# Fitting a nanobody to levodione reductase

This site on bacterial levodione reductase mixes two kinds of chemistry. Methionines, leucines and other nonpolar side chains lie beside loops bearing charged groups. A binder must cover the oily surface while compensating any polar group that it strips of water.

Target sequence: MKIDFTGKVALITGAGSGMGLATAEAFLDAGASVVLSGNNYESIKEQADRLSAKGKTLALKCDVSNEQEVKALIENTVKEFGRIDAAYNNAGIMPPFAEIAEADTEDFISVHDVNLKGVWLCVKYQVQQMLKQGSGTIVNCASMGAIDGVAGRTIYCSTKHGVVGITKSAALEYASKGIRINAVCPGVIDTPMVSTMLTGEADVLNALINQVPIKRLGRADEIAQAVLWLSSEASSFVVGHSLVVDGGITIQ

Starting nanobody: QVQLVESGGALVQPGGSLRLSCAASGRKSLIYGTRWYRQAPGKEREWVAYINEDSTMILYEDSVKGRFTISRDDARNTVYLQMNSLKPEDTAVYYCAAGVDYFYIIVTYWGQGTQVTVSS

Folding the sequences together gives this model.
């Protein structure tokens, strides 16, 4: 099945690297015009310029924890491209490992501001625009930490479980109005940050791979393809769903 | 990987003092916290003290509070356990352990241990 986004506009947060960047590229390969958003403008501008060989791109700076910046992101996307057909809310951060008794409350606040409030703000303004259009799709990036608990990750996991809550509740409100909202729950994905951290650490990489039933890390493009499917008419009856793409790690 | 080397274990009389050292090398910048454990003959390994990466959280097992002090010297990549008012029940092999955060996986690295013997 070939997924076609010709004439469509996709908006992606956290698009400077990893799964966000891979998804931006996949939308361009599928014929979409793509807005790449991130909090480091120079990084996303570099990637938008590189990807412009594949189609129309626009780089926009946005700290998703800042409501005025999120509002401006939507307004400037519409100013340039006239609409938003698909959104992938991928921006997120992970604090250092800490058991809850040792965790820093400032990390709790900052991570919730990005991972939870940021998604809520993005959905809020994306839906406002999509209501004017009578159509649109939103995919929120949750995590395997939205499904399972992870020791030492109470801050991260609470935000990702909350993203699933936002997804379900908002999906119910707008399904009858032509707007579908779903989540993807990635497992352990081989991104540049992960591969850099594990360089020279064969034993650690093997231990990590052994936790995953498929016995390898996922690729960022494997998440991207799930996001494209959830954003396409091929998933038109999928509403408020949390699609797990994790190589089997959470069903054990 | 992280390598840990303990030193400072010795034979000491009751009431004496010792300072143990746990020197780290390798990917030590990924260490989020270091713990001291001890294992007496025929007993299970038990936790003694903990210090996190920036020394903002320090914890002790109840029987050593007020007698033992954990600290760190970042310039030397070393965690210390200062043991005062030693008692015969403190006799054990002392191990340091470092938790290392590789993002998706936490790995604990152990030293080989250093013997502390408290007897007259």
């Amino acid at each position: 099945m070939k997924i076609d986004f010709t004439g469509k506009v996709a908006l992606i947060t956290g698009a400077g690297s990893g799964m966000g960047l891979a998804t931006a590229e996949a939308f361009l390969d599928a014929g979409a015009s793509v807005v790449l958003s991130g909090n480091n403008y120079e990084s996303i501008k570099e990637q938008a310029d590189r990807l412009s060989a594949k189609g129309k791109t626009l780089a926009l700076k946005c700290d998703v924890s800042n409501e005025q910046e999120v509002k401006a992101l939507i307004e400037n996307t519409v100013k340039e491209f006239g609409r938003i057909d698909a959104a992938y809310n991928n921006a997120g951060i992970m604090p250092p490992f800490a058991e809850i008794a040792e965790a820093d409350t400032e990390d709790f606040i900052s991570v919730h501001d990005v991972n939870l409030k940021g998604v809520w703000l993005c959905v809020k303004y994306q839906v406002q625009q999509m209501l004017k259009q009578g159509s649109g799709t939103i995919v929120n990036c949750a995590s395997m930490g939205a499904i399972d608990g992870v020791a030492g990750r109470t801050i991260y996991c609470s935000t990702k479980h909350g993203v699933v809550g936002i997804t379900k509740s908002a999906a119910l409100e707008y399904a009858s109005k032509g707007i579908r909202i779903n989540a993807v729950c990635p497992g352990v994905i081989d991104t540049p940050m992960v591969s850099t951290m594990l360089t020279g650490e064969a034993d650690v990489l093997n231990a990590l791979i052994n936790q995953v039933p498929i016995k390898r890390l996922g690729r960022a493009d494997e998440i991207a393809q799930a996001v494209l499917w959830l954003s396409s008419e091929a998933s038109s009856f999928v509403v408020g769903h949390s699609l797990v793409v994790d190589g089997g790690i959470t069903i054990q | 990987q992280v390598q840990l080397v303990e030193s400072g274990g010795a034979l000491v009389q009751p009431g004496g003092s010792l300072r143990l050292s746990c020197a780290a090398s390798g990917r030590k910048s990924l260490i989020y916290g270091t713990r001291w454990y001890r294992q007496a003959p025929g007993k299970e390994r038990e936790w003694v003290a903990y210090i996190n990466e920036d020394s903002t959280m320090i914890l002790y097992e109840d029987s050593v509070k007020g007698r033992f002090t954990i600290s760190r010297d970042d310039a030397r990549n070393t965690v210390y356990l200062q043991m005062n008012s030693l008692k015969p029940e403190d006799t054990a092999v002392y191990y340091c352990a470092a938790g290392v955060d590789y993002f998706y996986i936490i790995v604990t690295y152990w030293g080989q241990g250093t013997q502390v013997t408290v007897s007259s």

All structures and outcomes here are computed predictions, with no affinity measurements behind them. Numbering runs sequentially along each chain and follows no antibody scheme. Each mutant is compared with the parent sequence, meaning the best design so far.

## CDR1 and CDR3

The first replacement, K28->T, changes a CDR1 lysine that has no stable contact with the target. The predicted effect on affinity is beneficial, and T28 enters the parent sequence. Threonine makes no lasting contact either, but CDR2 shifts: binder E53 meets target P96, T56 hydrogen-bonds to target D104, and binder D54 approaches that same negative charge. Binder R27 loses its salt bridge to target E201. The benefit appears indirect.

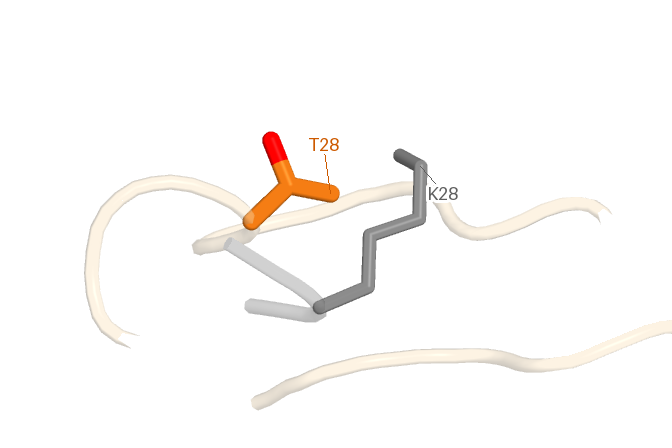
K28->T, with the old side chain gray and the new one orange; target residues, blue in close-ups, are too distant to appear here. Dashes in these pictures mark polar contacts in a single prediction; a bond that most other predictions lack is treated as absent in the text.

V107->F enlarges a CDR3 valine that rests against target V204. This mutant is predicted to lose affinity. The ring reaches both V204 and A207 on the target, but among other shifts, binder R35 loses its salt bridge to target E102 and T56 its bond to target D104. The added bulk may displace the binder.

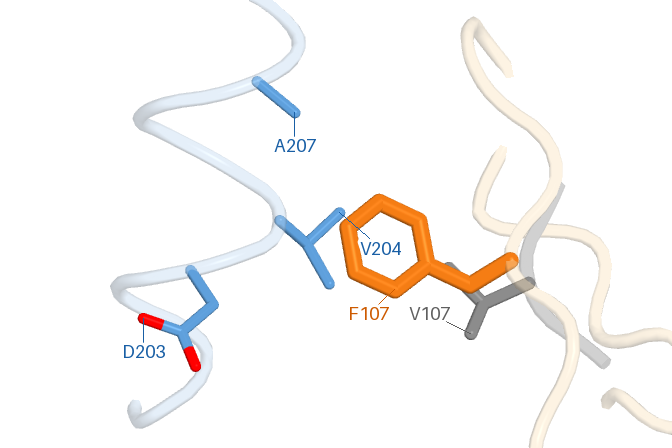
V107->F beside target D203, V204 and A207.

I105->D puts a carboxylate in CDR3 where isoleucine touches target A207. Relative to the parent sequence, it sharply lowers predicted affinity. The mutant cannot be placed reliably on the target, plausibly because burying a charge against a nonpolar helix face is costly.

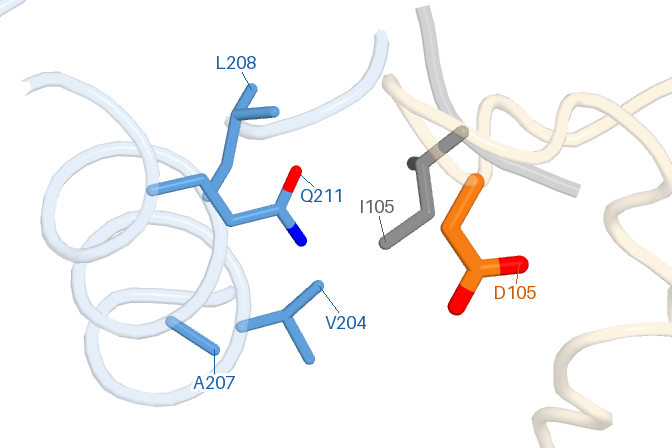
I105->D with target V204, A207, L208 and Q211.

F103->G removes a CDR3 ring lying among target M94, M193 and M197, at a position whose backbone hydrogen-bonds to target R153. In the predictions, this mutant performs like the parent sequence, which keeps F103. The methionine contacts vanish while the hydrogen bond survives, suggesting that the ring contributes less than its packing implies.

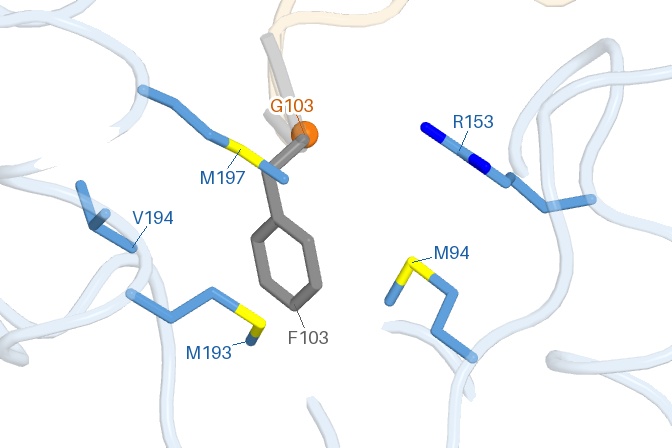
F103->G among target M94, R153, M193, V194 and M197.

Y32->P replaces the CDR1 tyrosine that lies against target F97. The computed effect on affinity is severely detrimental, and no dependable bound arrangement emerges. Loss of aromatic packing is a likely cause, and proline may also distort the backbone.

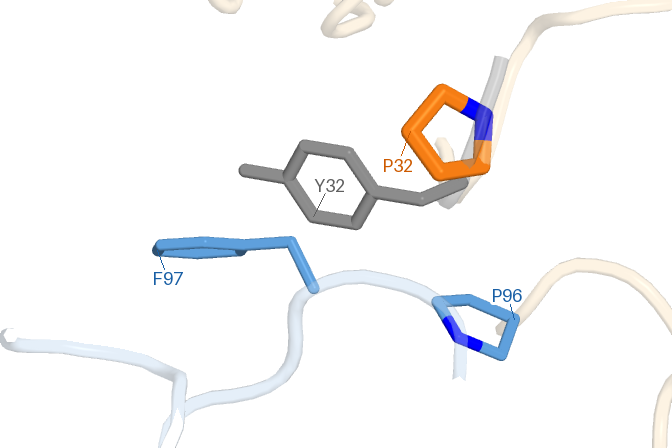
Y32->P laid onto the parent's pose, with target P96 and F97.

V107->I adds one carbon to the valine touching target V204. The mutant is expected to keep its affinity and is not carried forward. Isoleucine only grazes V204, and binder R27 regains its salt bridge to target E201. A modest aliphatic side chain seems to fit here.

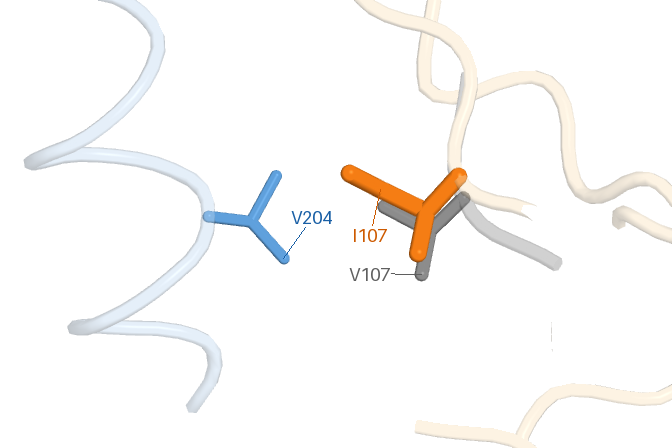
V107->I next to target V204.

R27->W exchanges a CDR1 arginine that hydrogen-bonds to the backbone of target M197 and T199. With the parent sequence as the baseline, it greatly lowers modelled affinity, leaving the binding geometry uncertain. Arginine offers several donors on a flexible arm, and a rigid indole probably cannot reach the same backbone groups.

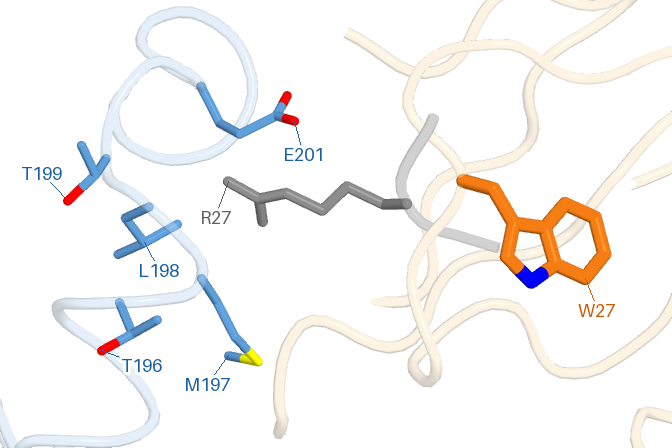
R27->W with target T196, M197, L198, T199 and E201.

V107->Y places a phenol at the valine's contact with target V204. The binder bearing it is predicted to underperform the parent sequence. Tyrosine touches target D203, V204 and A207, but binder R35 parts from target E102 and R27 loses its bond to target T199. As with phenylalanine, a ring here seems to gain local packing at the expense of polar contacts elsewhere.

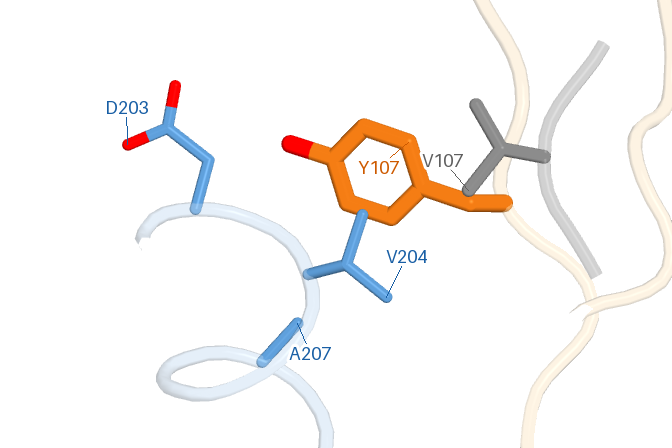
V107->Y beside target D203, V204 and A207.

L30->T alters a CDR1 leucine nestled against target M197. The expected effect on affinity is strongly detrimental. No trustworthy complex is obtained, so the new contacts are unknown. Threonine may be too short and polar to cover the methionine.

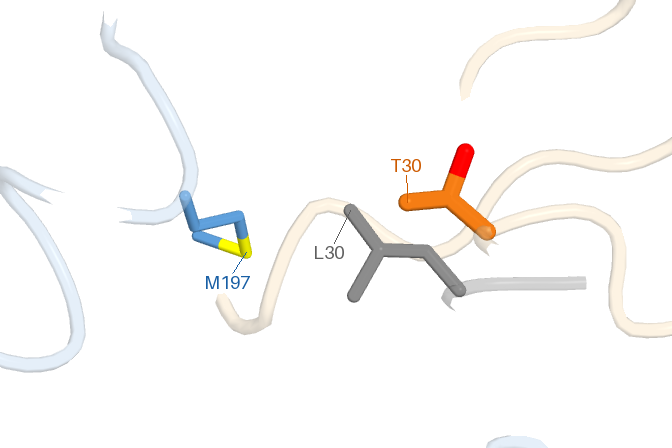
L30->T near target M197.

## Around the target's acidic stretch

R35->Y removes the CDR1 arginine that pairs with target E102. This mutant loses predicted affinity. Tyrosine finds no stable partner, and CDR2 loses contacts with target P96 and D104. A neutral ring apparently cannot stand in for the positive charge.

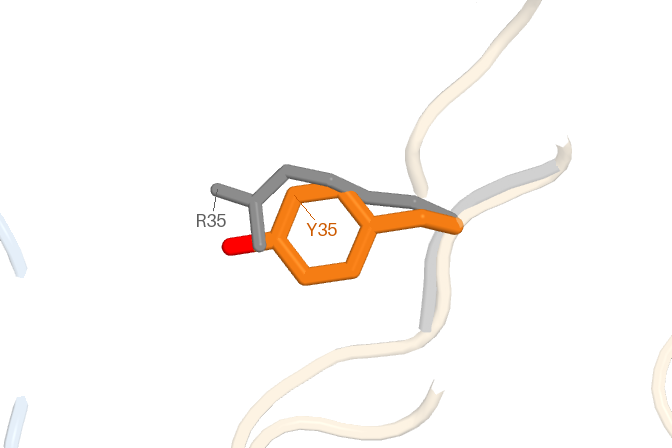
R35->Y, with the old binder laid onto the new pose and no target residue near enough to draw.

R35->S puts a small hydroxyl side chain in place of the same partner of target E102. Against the parent sequence, it lowers computed affinity. Serine makes no persistent contact, and the same CDR2 contacts disappear. Since large and small neutral residues fare alike, the missing salt bridge is the likely common cause.

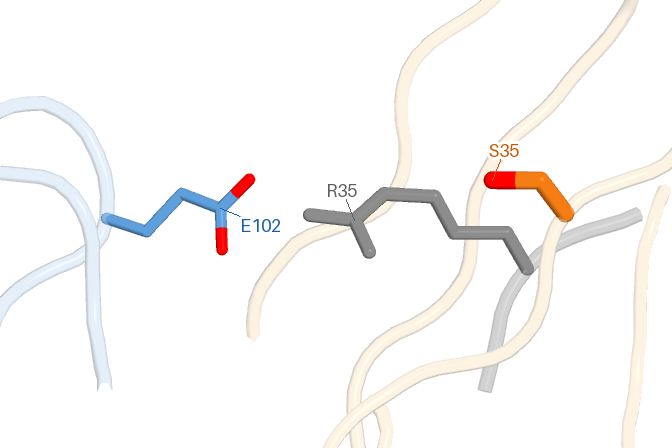
R35->S with target E102.

D54->K reverses the charge of a CDR2 aspartate lying near target D104. The binder bearing it is predicted to outperform the parent sequence, and K54 is carried forward with T28. Lysine forms a salt bridge with a different aspartate, target D107. Trading repulsion for attraction probably outweighs two losses in CDR3: the bond from Y104 to the backbone of target I189, and the contact of V107 with target V204.

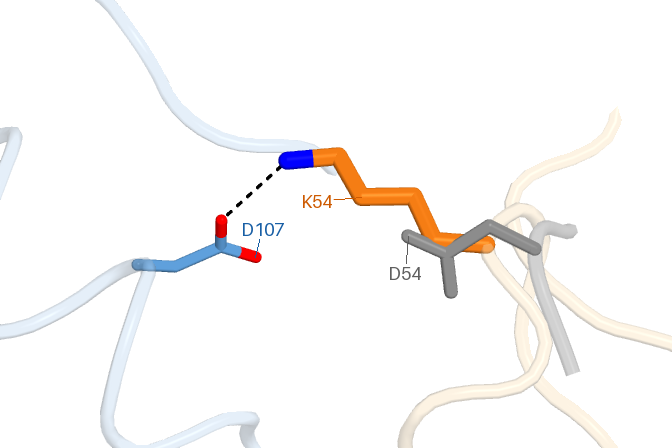
D54->K beside target D107.

## Aromatic side chains and their neighbors

Y32->G strips away the CDR1 ring that meets target F97. The predicted effect on affinity is highly detrimental. Glycine holds no contact with the target, and binder D101 also stops packing against F97. Glycine and proline affect a backbone very differently, so their shared outcome points to the missing tyrosine.

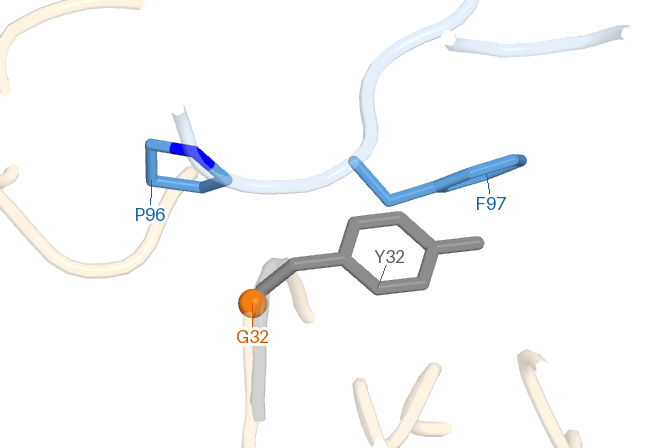
Y32->G with target P96 and F97.

Y50->N shrinks a CDR2 tyrosine that leans on target E102. The mutant keeps about the same modelled affinity, and the parent sequence retains Y50. Asparagine only brushes E102 while other contacts hold, so this ring's packing seems to matter little.

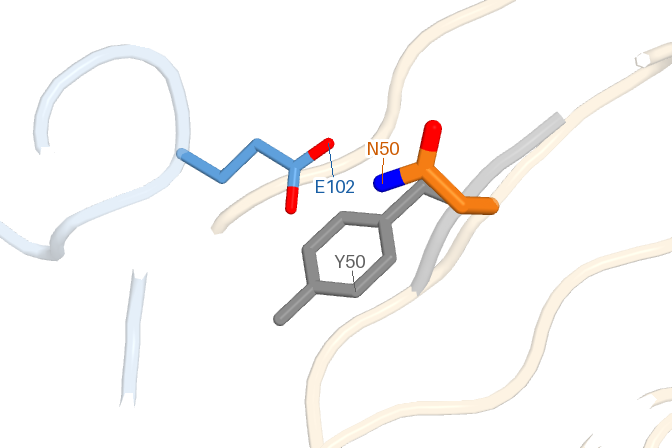
Y50->N next to target E102.

I106->A trims a CDR3 isoleucine in contact with target F97. Relative to the parent sequence, it raises predicted affinity, and A106 is kept. Alanine still touches F97, and binder Y104 recovers its bond to the backbone of target I189, although Y102 loses contact with target M197 and I105 with target A207. The smaller side chain may let the loop settle more comfortably.

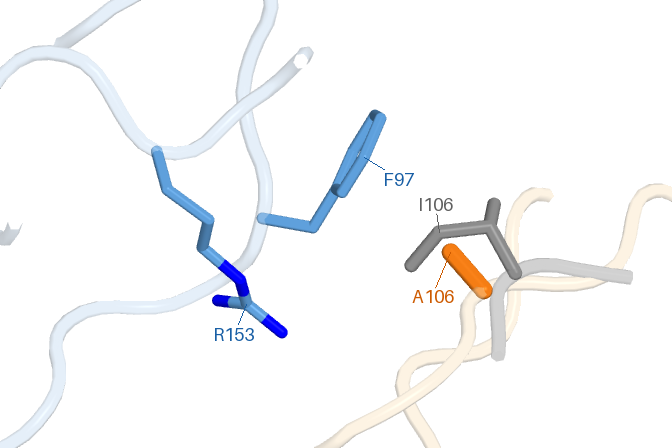
I106->A with target F97 and R153.

Y104->I replaces a CDR3 tyrosine that fits against target V188, V194 and L208 and hydrogen-bonds to the I189 backbone. This mutant is computed to underperform the parent sequence. Isoleucine still meets V188 and L208, but misses V194 and has no hydroxyl for the bond. New packing by binder I105 on target A207 and L208 apparently does not compensate.

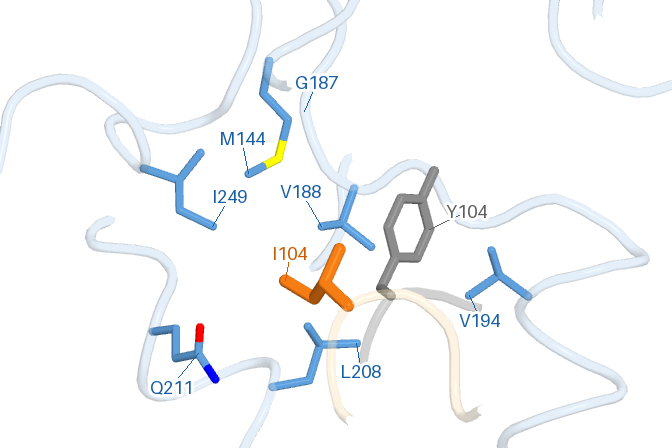
Y104->I amid target residues including M144, V188, V194 and L208.

## What the target asks of a binder

The best design carries K28->T + D54->K + I106->A and is predicted to bind far better than the starting nanobody, with a confidently modelled interface.

Final sequence: QVQLVESGGALVQPGGSLRLSCAASGRTSLIYGTRWYRQAPGKEREWVAYINEKSTMILYEDSVKGRFTISRDDARNTVYLQMNSLKPEDTAVYYCAAGVDYFYIAVTYWGQGTQVTVSS

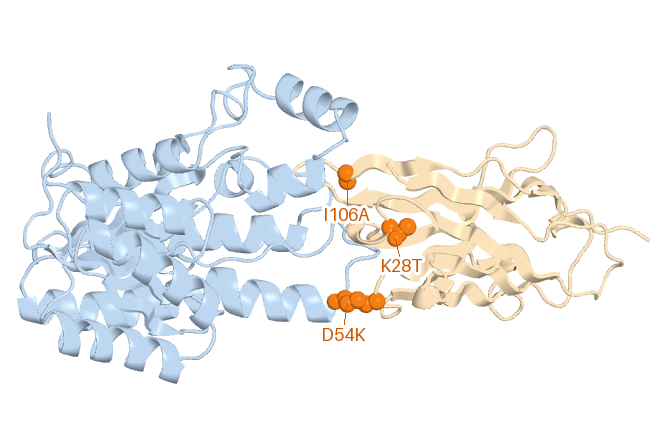
The final complex, with the target pale blue, the binder pale orange and the side chains changed from the start as orange spheres.

The predictions favor a CDR1 that offers arginine at position 27 to the backbone of target M197 and T199, leucine at 30 to target M197, and an aromatic ring at 32 to target F97. In CDR3, they favor a nonpolar residue at 105 and tyrosine at 104, which combines packing with a hydrogen bond. Binder D101 pairs with target R153, and Y102 bonds to target E201, but neither position is tested.

Opposite the acidic stretch, positive charge is preferred: binder R35 for target E102, and K54 for target D107. Modest size suits the end of CDR3, with alanine at 106 and valine or isoleucine at 107. Threonine at 28 seems to help indirectly, while binder positions 50 and 103 each tolerate the smaller residue tried.

The predictions argue against a carboxylate at binder position 105, a neutral residue at 35, loss of the ring at 32, and aromatic bulk at 27 or 107. They favor judging a side chain by its effect on the whole interface, since a larger local contact can come at the cost of interactions elsewhere.